Scientist: The target is an archaeal HMA domain-containing protein, possibly just one domain of it: MPPERVVFAIRGLECASCAIDVGRALERIPGILEVNINYVIDKGYVEFDPARISWEVVSKALADRGYAAVRTR

The starting binder is an antibody Fv: VH: EVQLQESGPSLVKPSQTLSLTCSVTGVSVDDYNLNWIRKFPGNKFEYMGYINVFGEIYYNPSLKSRISFTRDTSKNQFYLKLNSVTTEDTATYYCAIYSYHIWGAGTTVTVSS VL: DVVMTQSPVSLPVSLGDQASISCRSSQSLVDSYGDIFLHWFLQKPGQSPKLLIYKLSNRVSGVPDRFSGSGSGTDFTFKISRVEAEDLGVYFCFQKTGNSYTFGGGTKLEIK

Structure prediction before any mutation:
């Protein structure tokens, strides 16, 4: 299976260092290949192995940290 | 089916600017992080950098003063410019997406007078 | 910049042998969360590189389980349990640590 990618809107980011911490936390999840978080525009990008993980798992990991995330593309 | 194809000159003279195009089919260049990598004679790879889905750019510090990336959504293309080339820039140039799962075929550029 | 030292440069084998390839980094590749962004590629003659292993030990979908990656800290190993003819080519490690993105020098797997 090719990697899956998701661009998402994210709420609750209040600073650049918070965005860095969120990005690093997502990178820890097994199956995550690439993460970018842009605090200025409140968007994130995640690329992952769909055989290992799903968007729903990533979204829940963000929600557990207090960040609402909605897939936009 | 997702495909990448590099194109550009096969021969460039020293001090000139190398311009390469990565043409993408099957997906939009706006949807993925876009990478340039080159392989020198002797099987030595160098990661050149990326432009990410948000337009943020990383350049390898060894190239930072000479290199630029751009993309054109309407043509679905991703571009590399490398200024002031020398014979040490002779290499096969690749574009890649999907966290390096999908590579173009590569285009060989020789820098020679 | 993180230097990756790959050995051996050439690895002659007989078909069916186990093969083992080493990469050593000039500094620890373990990030603050315990993850290692070390990848393994194969390039066959006339072909583009093919990613086999990502993030230390994860096989790309469709890669046979005779391929494996392991390691910790600064020492990393790629293994083929039983070499087949289709496995011949040049293997590379590649690391992504912060702002450093570097390849090992390659190991040519070839028939004795």
């Amino acid at each position: 299976m090719p990697p899956e990618r998701v661009v998402f809107a994210i709420r609750g980011l209040e600073c650049a260092s918070c965005a860095i911490d969120v990005g690093r936390a997502l990178e820890r999840i097994p199956g995550i290949l690439e993460v970018n978080i842009n605090y200025v525009i409140d968007k994130g990008y995640v690329e992952f192995d769909p055989a290992r993980i799903s968007w729903e798992v990533v979204s829940k990991a963000l929600a557990d940290r207090g960040y609402a995330a909605v897939r936009t593309r | 089916e997702v495909q990448l194809q590099e194109s550009g000159p096969s021969l460039v003279k020293p001090s000139q600017t190398l311009s390469l195009t990565c043409s993408v089919t099957g997906v939009s260049v706006d949807d993925y992080n876009l990478n340039w990598i080159r392989k020198f004679p002797g099987n030595k790879f160098e990661y050149m950098g990326y432009i990410n889905v948000f337009g943020e750019i990383y350049y390898n510090p060894s190239l930072k003063s000479r290199i630029s990336f751009t993309r054109d959504t309407s043509k679905n293309q991703f571009y590399l410019k490398l200024n002031s080339v020398t014979t040490e820039d002779t290499a096969t140039y690749y574009c890649a997406i999907y966290s390096y799962h999908i590579w173009g075929a590569g285009t060989t550029v020789t820098v020679s007078s | 910049d993180v230097v990756m030292t790959q050995s051996p440069v050439s690895l002659p084998v007989s078909l069916g042998d186990q093969a083992s390839i080493s990469c050593r980094s000039s500094q620890s590749l373990v990030d603050s969360y315990g993850d290692i962004f070390l990848h393994w590629f194969l390039q066959k003659p006339g072909q583009s590189p093919k990613l086999l292993i990502y993030k230390l030990s994860n096989r790309v979908s469709g890669v046979p389980d005779r391929f494996s990656g392991s390691g910790s800290g600064t020492d990393f190993t790629f293994k083929i349990s039983r070499v087949e003819a289709e496995d011949l080519g040049v293997y590379f490690c590649f690391q992504k640590t912060g702002n450093s993105y570097t390849f090992g020098g390659g190991t040519k797997l070839e028939i004795k």

How does it sit?

Colleague: The heavy chain covers the target's strands, from R5 to Y45 and E47, while the light chain reaches the helix bearing R24, E27 and R28 and the loop bearing D49 and R52. H: and L: mark heavy and light residues, numbered sequentially along each chain; target residues have no prefix. All structures and binding effects here are computed, not measured, and may be mistaken.

Scientist: Call the best design so far the reference. H:Y32 rests against R5, H:F54 nestles among N36, N38, I41, K43, G44 and Y45, and L:S32 grazes R24. Would one expect H:Y32E+H:F54D+L:S32D to bind less well than the reference?

Colleague: Yes, far weaker binding is expected, with no reliable pose. Aspartate probably cannot replace a broad, greasy ring on that patch, though the three replacements aren't separated.

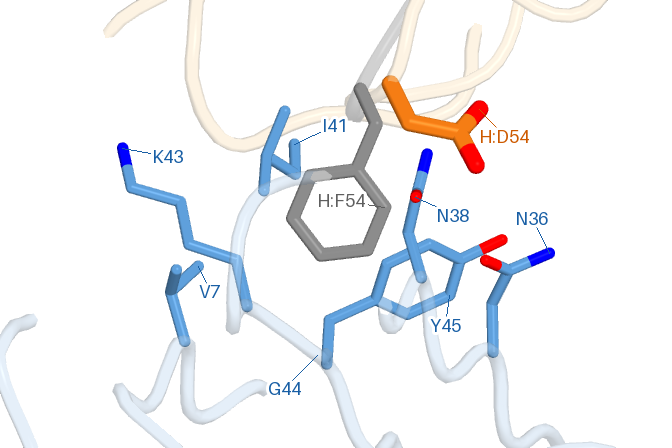
H:F54D beside N36, N38, I41 and Y45, with the old side chain gray, the new one orange and target residues blue. Each close-up shows one of several predicted models, with close polar atoms joined by dashes; some don't hold up in repeat predictions, and the text doesn't count them.

Scientist: H:E56 hydrogen-bonds to N38. L:Y33 lies against R24 and R28, framework residue L:Y54 touches L33 and bonds to D49, and L:N58 bonds to R52. Does H:E56D+L:Y33E+L:Y54N+L:N58S weaken or strengthen the grip?

Colleague: It is predicted to weaken it, and the placement becomes uncertain. Three hydrogen-bonding side chains get shorter, at H:56, L:54 and L:58, so they may fall short of their partners.

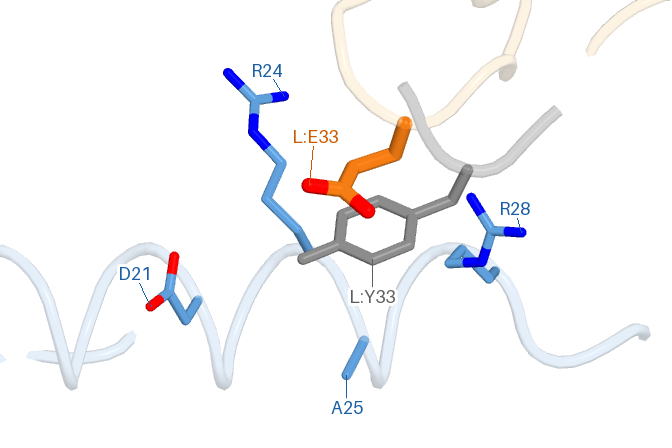
L:Y33E near R24 and R28.

Scientist: H:D30 skims R73, H:N52 touches N36, H:S99 bonds to E47, and L:Y54 to D49. Gain, loss or no change from H:D30L+H:N52L+H:S99D+L:Y54R?

Colleague: A large predicted loss, without a trustworthy pose. Aspartate at H:99 would face the like-charged E47, which is one plausible cause.

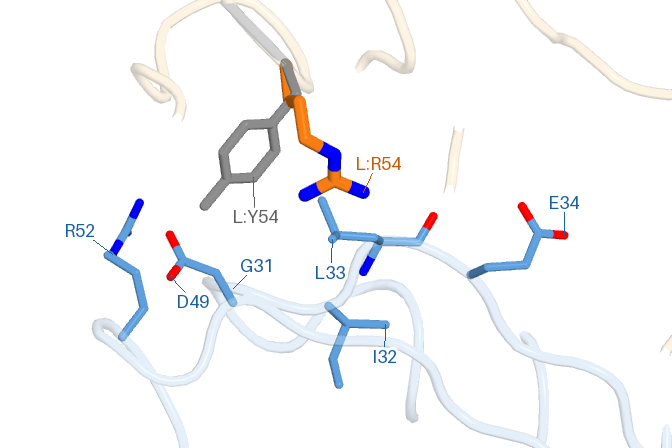
L:Y54R overlaid on the reference pose, near L33, D49 and R52.

Scientist: H:D31 forms salt bridges with R5 and R73, H:Y32 adjoins R5, and L:Y54 meets L33 and D49. True or false: H:D31R+H:Y32R+L:Y54T makes a weaker binder.

Colleague: True, much weaker in the prediction, and no clear binding mode emerges. Two new arginines facing the target's arginines probably turn attraction into repulsion.

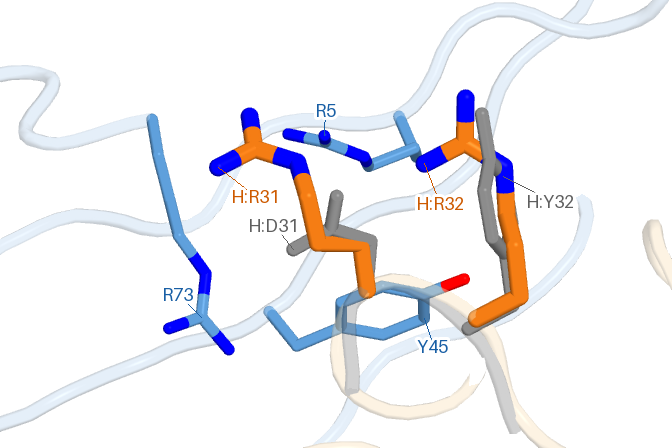
H:D31R+H:Y32R overlaid on the reference pose, near R5 and R73.

Scientist: H:N52 contacts N36, H:Y98 covers P2 and P3, and L:Y33 meets R24 and R28. H:N52Y+H:Y98D+L:Y33W: good idea or bad idea for binding?

Colleague: Bad idea; predicted affinity drops sharply and the pose is unresolved. Tyrosine may crowd N36, and aspartate offers the prolines little nonpolar surface.

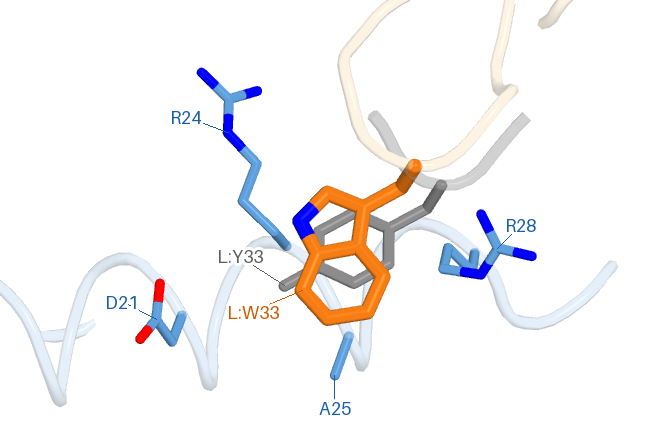
L:Y33W near R24 and R28.

Scientist: H:N33 bonds to N36 and touches Y45, H:Y98 covers the prolines, L:F37 leans on E27, and L:G34 has no stable contact. Would H:N33H+H:Y98L+L:G34D+L:F37Y bind better or worse than the reference?

Colleague: Far better, as modelled, so this mutant becomes the reference. H:H33 keeps the N36 bond and adds contact with E34 and a backbone hydrogen bond with Y45. H:L98 now lies against P3, R5 and E47. L:Y37 still meets E27, L:D34 stays unengaged, and H:D31 loses its salt bridge with R5. A closer fit to the strands may explain the gain, but no single replacement can take credit.

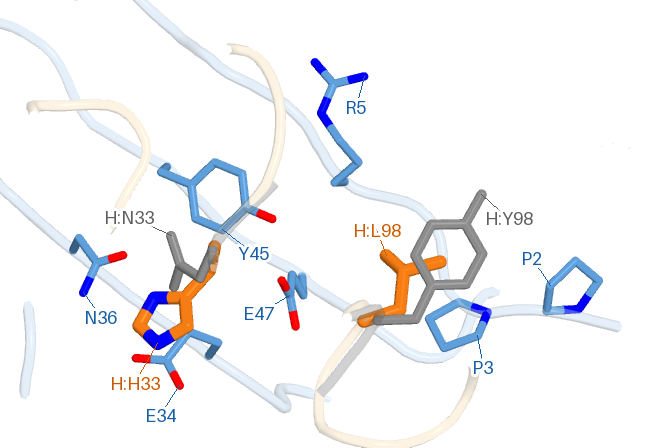
H:N33H+H:Y98L among P3, R5, E34, N36, Y45 and E47.

Scientist: H:D30 grazes R73, H:D31 holds R5 and R73, H:L98 touches P3, R5 and E47, and L:K55 bonds to the backbone of E27 and I32. Should we anticipate poorer binding from H:D30E+H:D31E+H:L98I+L:K55P?

Colleague: Yes, far poorer binding is anticipated, with no dependable pose. Lysine's amine suits the carbonyls at a helix end; proline cannot donate those bonds and may distort its own loop.

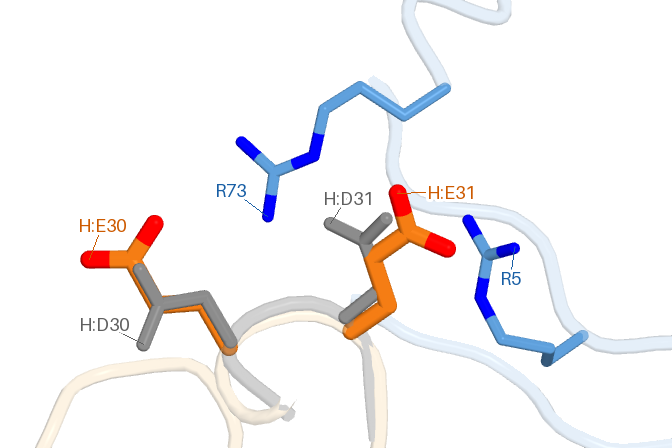
H:D30E+H:D31E overlaid on the reference pose, near R5 and R73.

Scientist: H:F54 fills the patch around I41 and Y45, H:L98 sits by P3, and L:Y54 meets L33 and D49. Does H:F54W+H:L98F+L:Y54P loosen or tighten the hold?

Colleague: It loosens it greatly in the prediction, leaving the placement in doubt. The larger rings may not fit, and proline gives up the bond to D49.

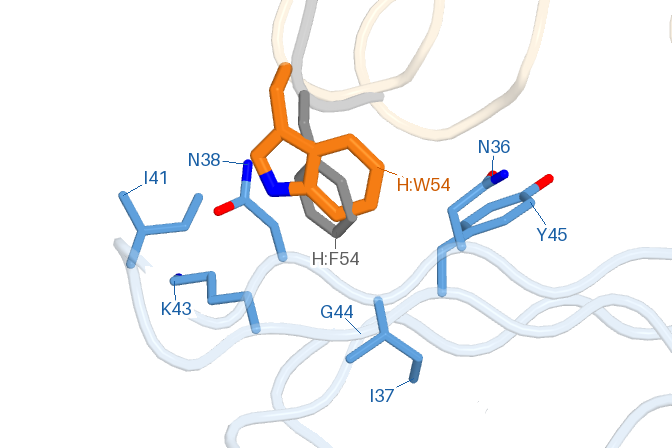
H:F54W overlaid on the reference pose, near N36, N38, I41 and Y45.

Scientist: H:D31 pairs with R73, H:H33 spans E34, N36 and Y45, and H:N52 adjoins N36. Is H:D31Q+H:H33T+H:N52E a gain, a loss or no change?

Colleague: A heavy computed loss, with no settled pose. Glutamine lacks the charge for R73, and threonine is probably too small to span what histidine does.

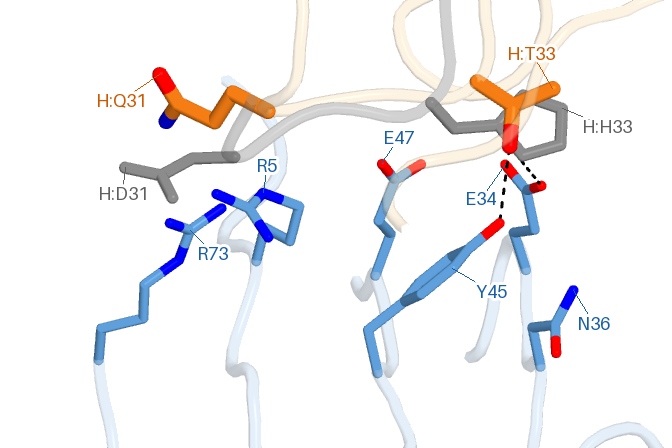
H:H33T+H:D31Q near R5, N36, Y45 and R73.

Scientist: Again take H:F54 by Y45, H:L98 by P3 and L:Y54 by D49, plus L:S61, which touches M1. True or false: H:F54I+H:L98T+L:Y54T+L:S61T weakens binding.

Colleague: True, and by a wide predicted margin; the complex is poorly defined. Isoleucine keeps H:54 hydrophobic but loses the flat ring, so shape may matter, although two other contact residues shrink too.

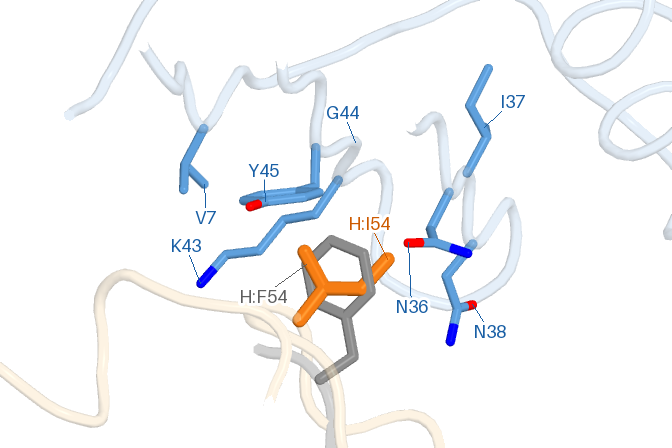
H:F54I near N36, N38, K43 and Y45.

Scientist: H:V53 and H:F54 both touch Y45, and L:S61 meets M1. Is H:V53Y+H:F54V+L:S61N a good idea or a bad one?

Colleague: Bad; modelled binding falls steeply, with no convincing pose. A ring added next door probably cannot make up for the one removed from H:54.

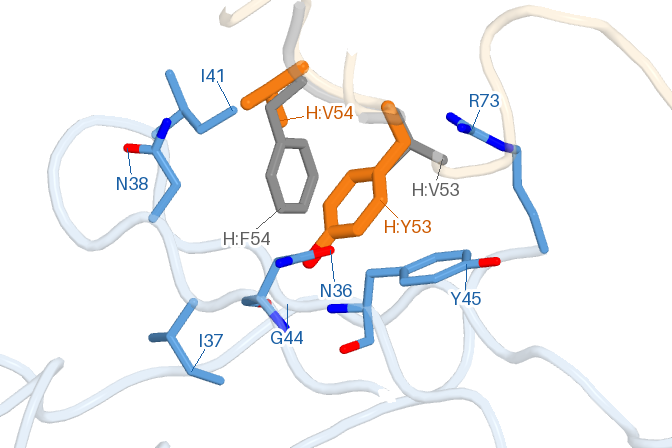
H:V53Y+H:F54V overlaid on the reference pose, near N36, I41 and Y45.

Scientist: H:Y32 lies against R5, H:N52 against N36, and L:Y33 against R24, with a backbone bond to R28. Would H:Y32L+H:N52Q+L:Y33D bind better or worse?

Colleague: Far worse than the reference, by prediction, and without a reliable placement. Aspartate should suit the helix's arginines, so I suspect the lost ring beside R5 or the longer side chain beside N36.

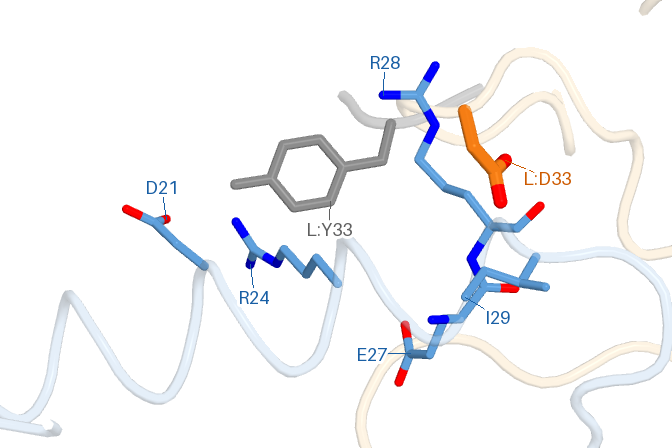
L:Y33D overlaid on the reference pose, near R24, E27 and R28.

Scientist: H:D31 engages R5 and R73, H:F54 the patch by I41, and L:Y37 touches E27. Would one expect H:D31F+H:F54V+L:Y37F to bind less well?

Colleague: Yes, much weaker binding is expected, and the pose is uncertain. Losing a salt bridge and a broad ring contact together is the likely cost; the return to phenylalanine at L:37 can't be judged separately.

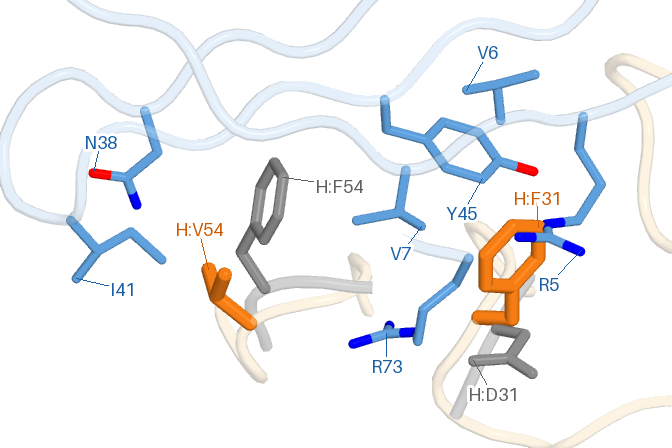
H:D31F+H:F54V overlaid on the reference pose, near R5, I41, Y45 and R73.

Scientist: H:D31 has its salt bridge with R73, H:S99 bonds to E47 through side chain and backbone, and L:D35 skims E27 and R28. Does H:D31N+H:S99A+L:D35Q weaken or strengthen the grip?

Colleague: The prediction is a much weaker grip. H:N31 makes only a hydrogen bond to R73. H:A99 touches L33 but retains just the backbone bond to E47, L:Q35 rests against R28, and H:L98 loses R5. These replacements change size little, which suggests that the missing charges and hydroxyl matter.

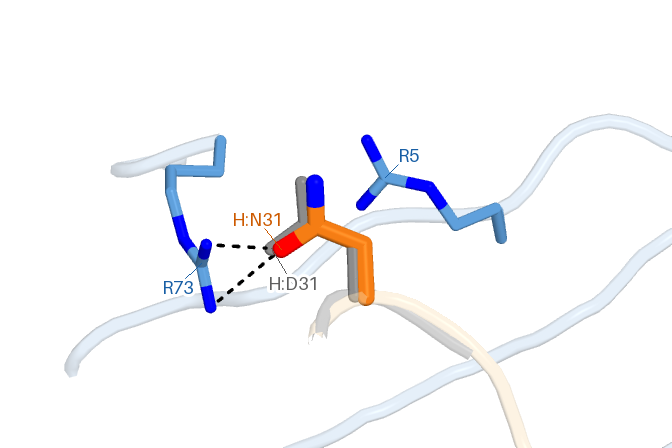
H:D31N near R5 and R73.

Scientist: H:D30 grazes R73, L:Y33 meets R24 and R28, and L:V60 has no lasting contact. Gain, loss or no change from H:D30E+L:Y33D+L:V60A?

Colleague: A predicted gain, making this the reference. H:E30 still only grazes R73, L:D33 just brushes R28, and L:A60 stays clear. The contacts don't explain it, though an acid near the helix's arginines may help. H:D30E and L:Y33D each appeared in a losing mutant, so those losses probably came from the accompanying replacements.

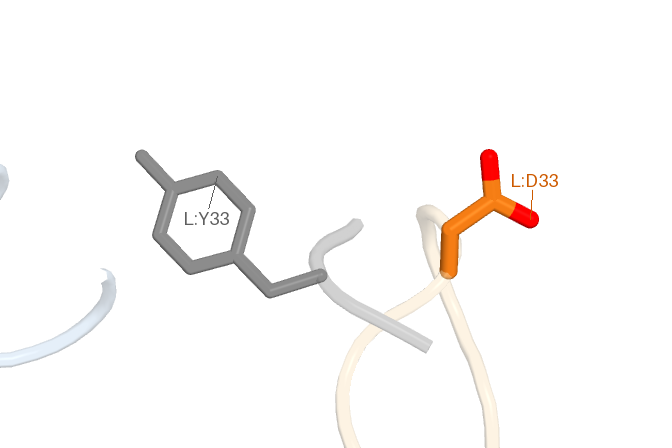
L:Y33D with the old binder overlaid on the new pose, and no target residue near enough to draw.

Scientist: H:F54 covers its usual patch, H:S99 bonds to E47, and H:H101 touches P3 and L33. True or false: H:F54T+H:S99V+H:H101W gives a weaker binder.

Colleague: True, far weaker as computed, with no credible pose. The ring at H:54 and the hydroxyl at H:99 both go, and tryptophan may crowd P3 and L33.

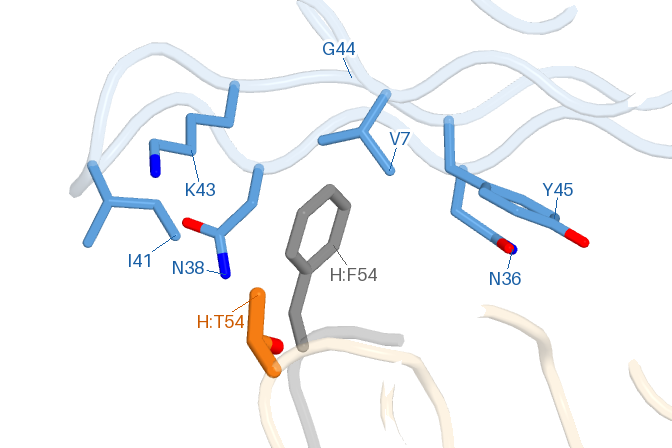
H:F54T overlaid on the reference pose, near N36, N38, I41 and Y45.

Scientist: H:Y100, L:G98 and L:N99 make no steady contact with the target. H:Y100F+L:G98Y+L:N99Y: good idea or bad?

Colleague: Good idea; predicted affinity rises, and it becomes the reference. L:Y98 only brushes R24, and the other two remain out of contact. That hardly accounts for the gain; an indirect effect on loop shape is possible.

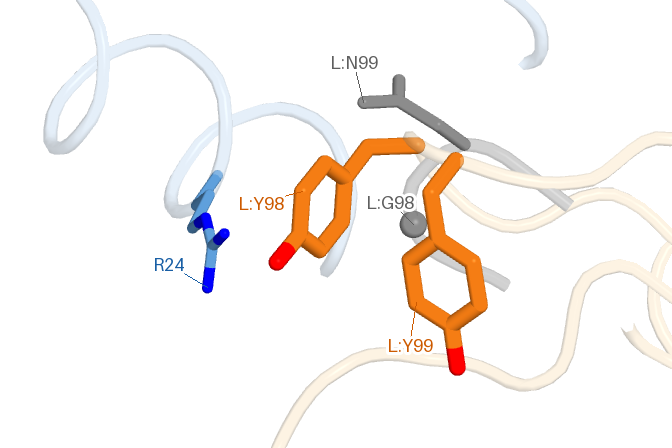
L:G98Y+L:N99Y near R24.

Scientist: H:D31 holds R5 and R73, L:K55 bonds to the backbone of E27, I29 and I32, and L:N58 bonds to R52. Would H:D31Q+L:K55Y+L:N58W bind better or worse than the reference?

Colleague: Far worse, the prediction says. H:Q31 keeps only the backbone bond to R5. L:Y55 lies against I32 and L33 and bonds to their backbone, giving up E27 and I29, while L:W58 touches R52 without bonding. H:H101 also loses L33, and L:Y37 loses E27 and its bond to I32. Aromatic bulk seems a poor substitute for these polar links.

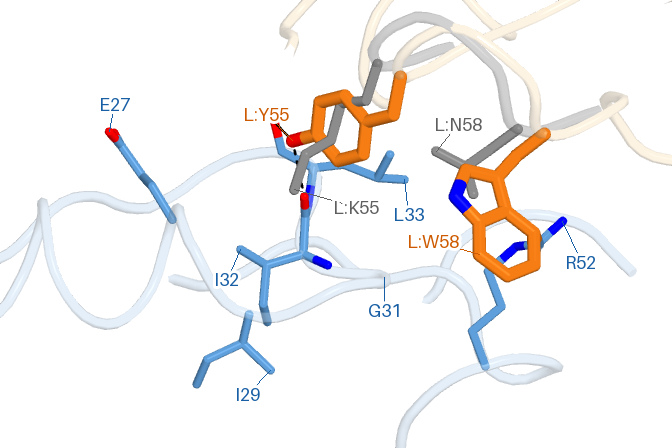
L:K55Y+L:N58W near E27, I29, I32, L33 and R52.

Scientist: Which design comes out best overall?

Colleague: The one combining H:D30E+H:N33H+H:Y98L+H:Y100F with L:Y33D+L:G34D+L:F37Y+L:V60A+L:G98Y+L:N99Y. It is predicted to bind far better than the start, with a confidently modelled interface: VH: EVQLQESGPSLVKPSQTLSLTCSVTGVSVEDYHLNWIRKFPGNKFEYMGYINVFGEIYYNPSLKSRISFTRDTSKNQFYLKLNSVTTEDTATYYCAILSFHIWGAGTTVTVSS VL: DVVMTQSPVSLPVSLGDQASISCRSSQSLVDSDDDIYLHWFLQKPGQSPKLLIYKLSNRASGVPDRFSGSGSGTDFTFKISRVEAEDLGVYFCFQKTYYSYTFGGGTKLEIK

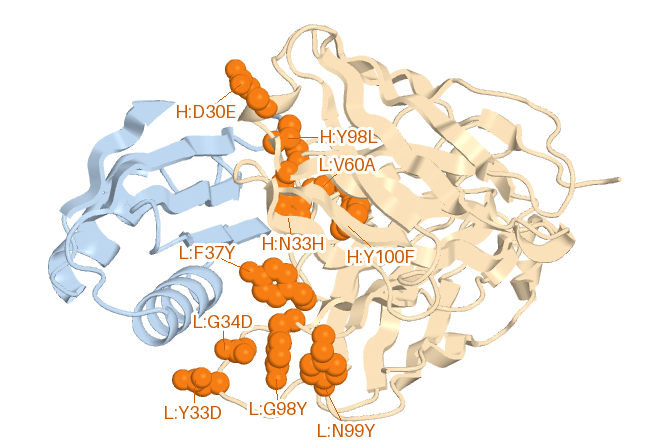
The whole final complex, with the target pale blue, the binder pale orange and side chains that differ from the start as orange spheres.

Scientist: So what does this target want from a binder?

Colleague: On the strands, the predictions favor aspartate at H:31 for R73, tyrosine at H:32 against R5, compact asparagine at H:52 beside N36, phenylalanine at H:54 on the I41 and Y45 patch, and serine at H:99 for E47. Histidine at H:33 and leucine at H:98 belong to the largest gain.

On the light-chain side, they favor tyrosine at L:54 and asparagine at L:58 for D49 and R52, and lysine at L:55 for the backbone at the helix end. In the final model, L:Y37 also bonds to the backbone of E27 and I32, while L:D33 and L:K96 form salt bridges with R28 and E34.

They disfavor like charges facing R5 or E47, resizing H:54, and removing those polar links, whereas the rim appears more tolerant. Every mutant carries several replacements, so these preferences remain inferences from combinations.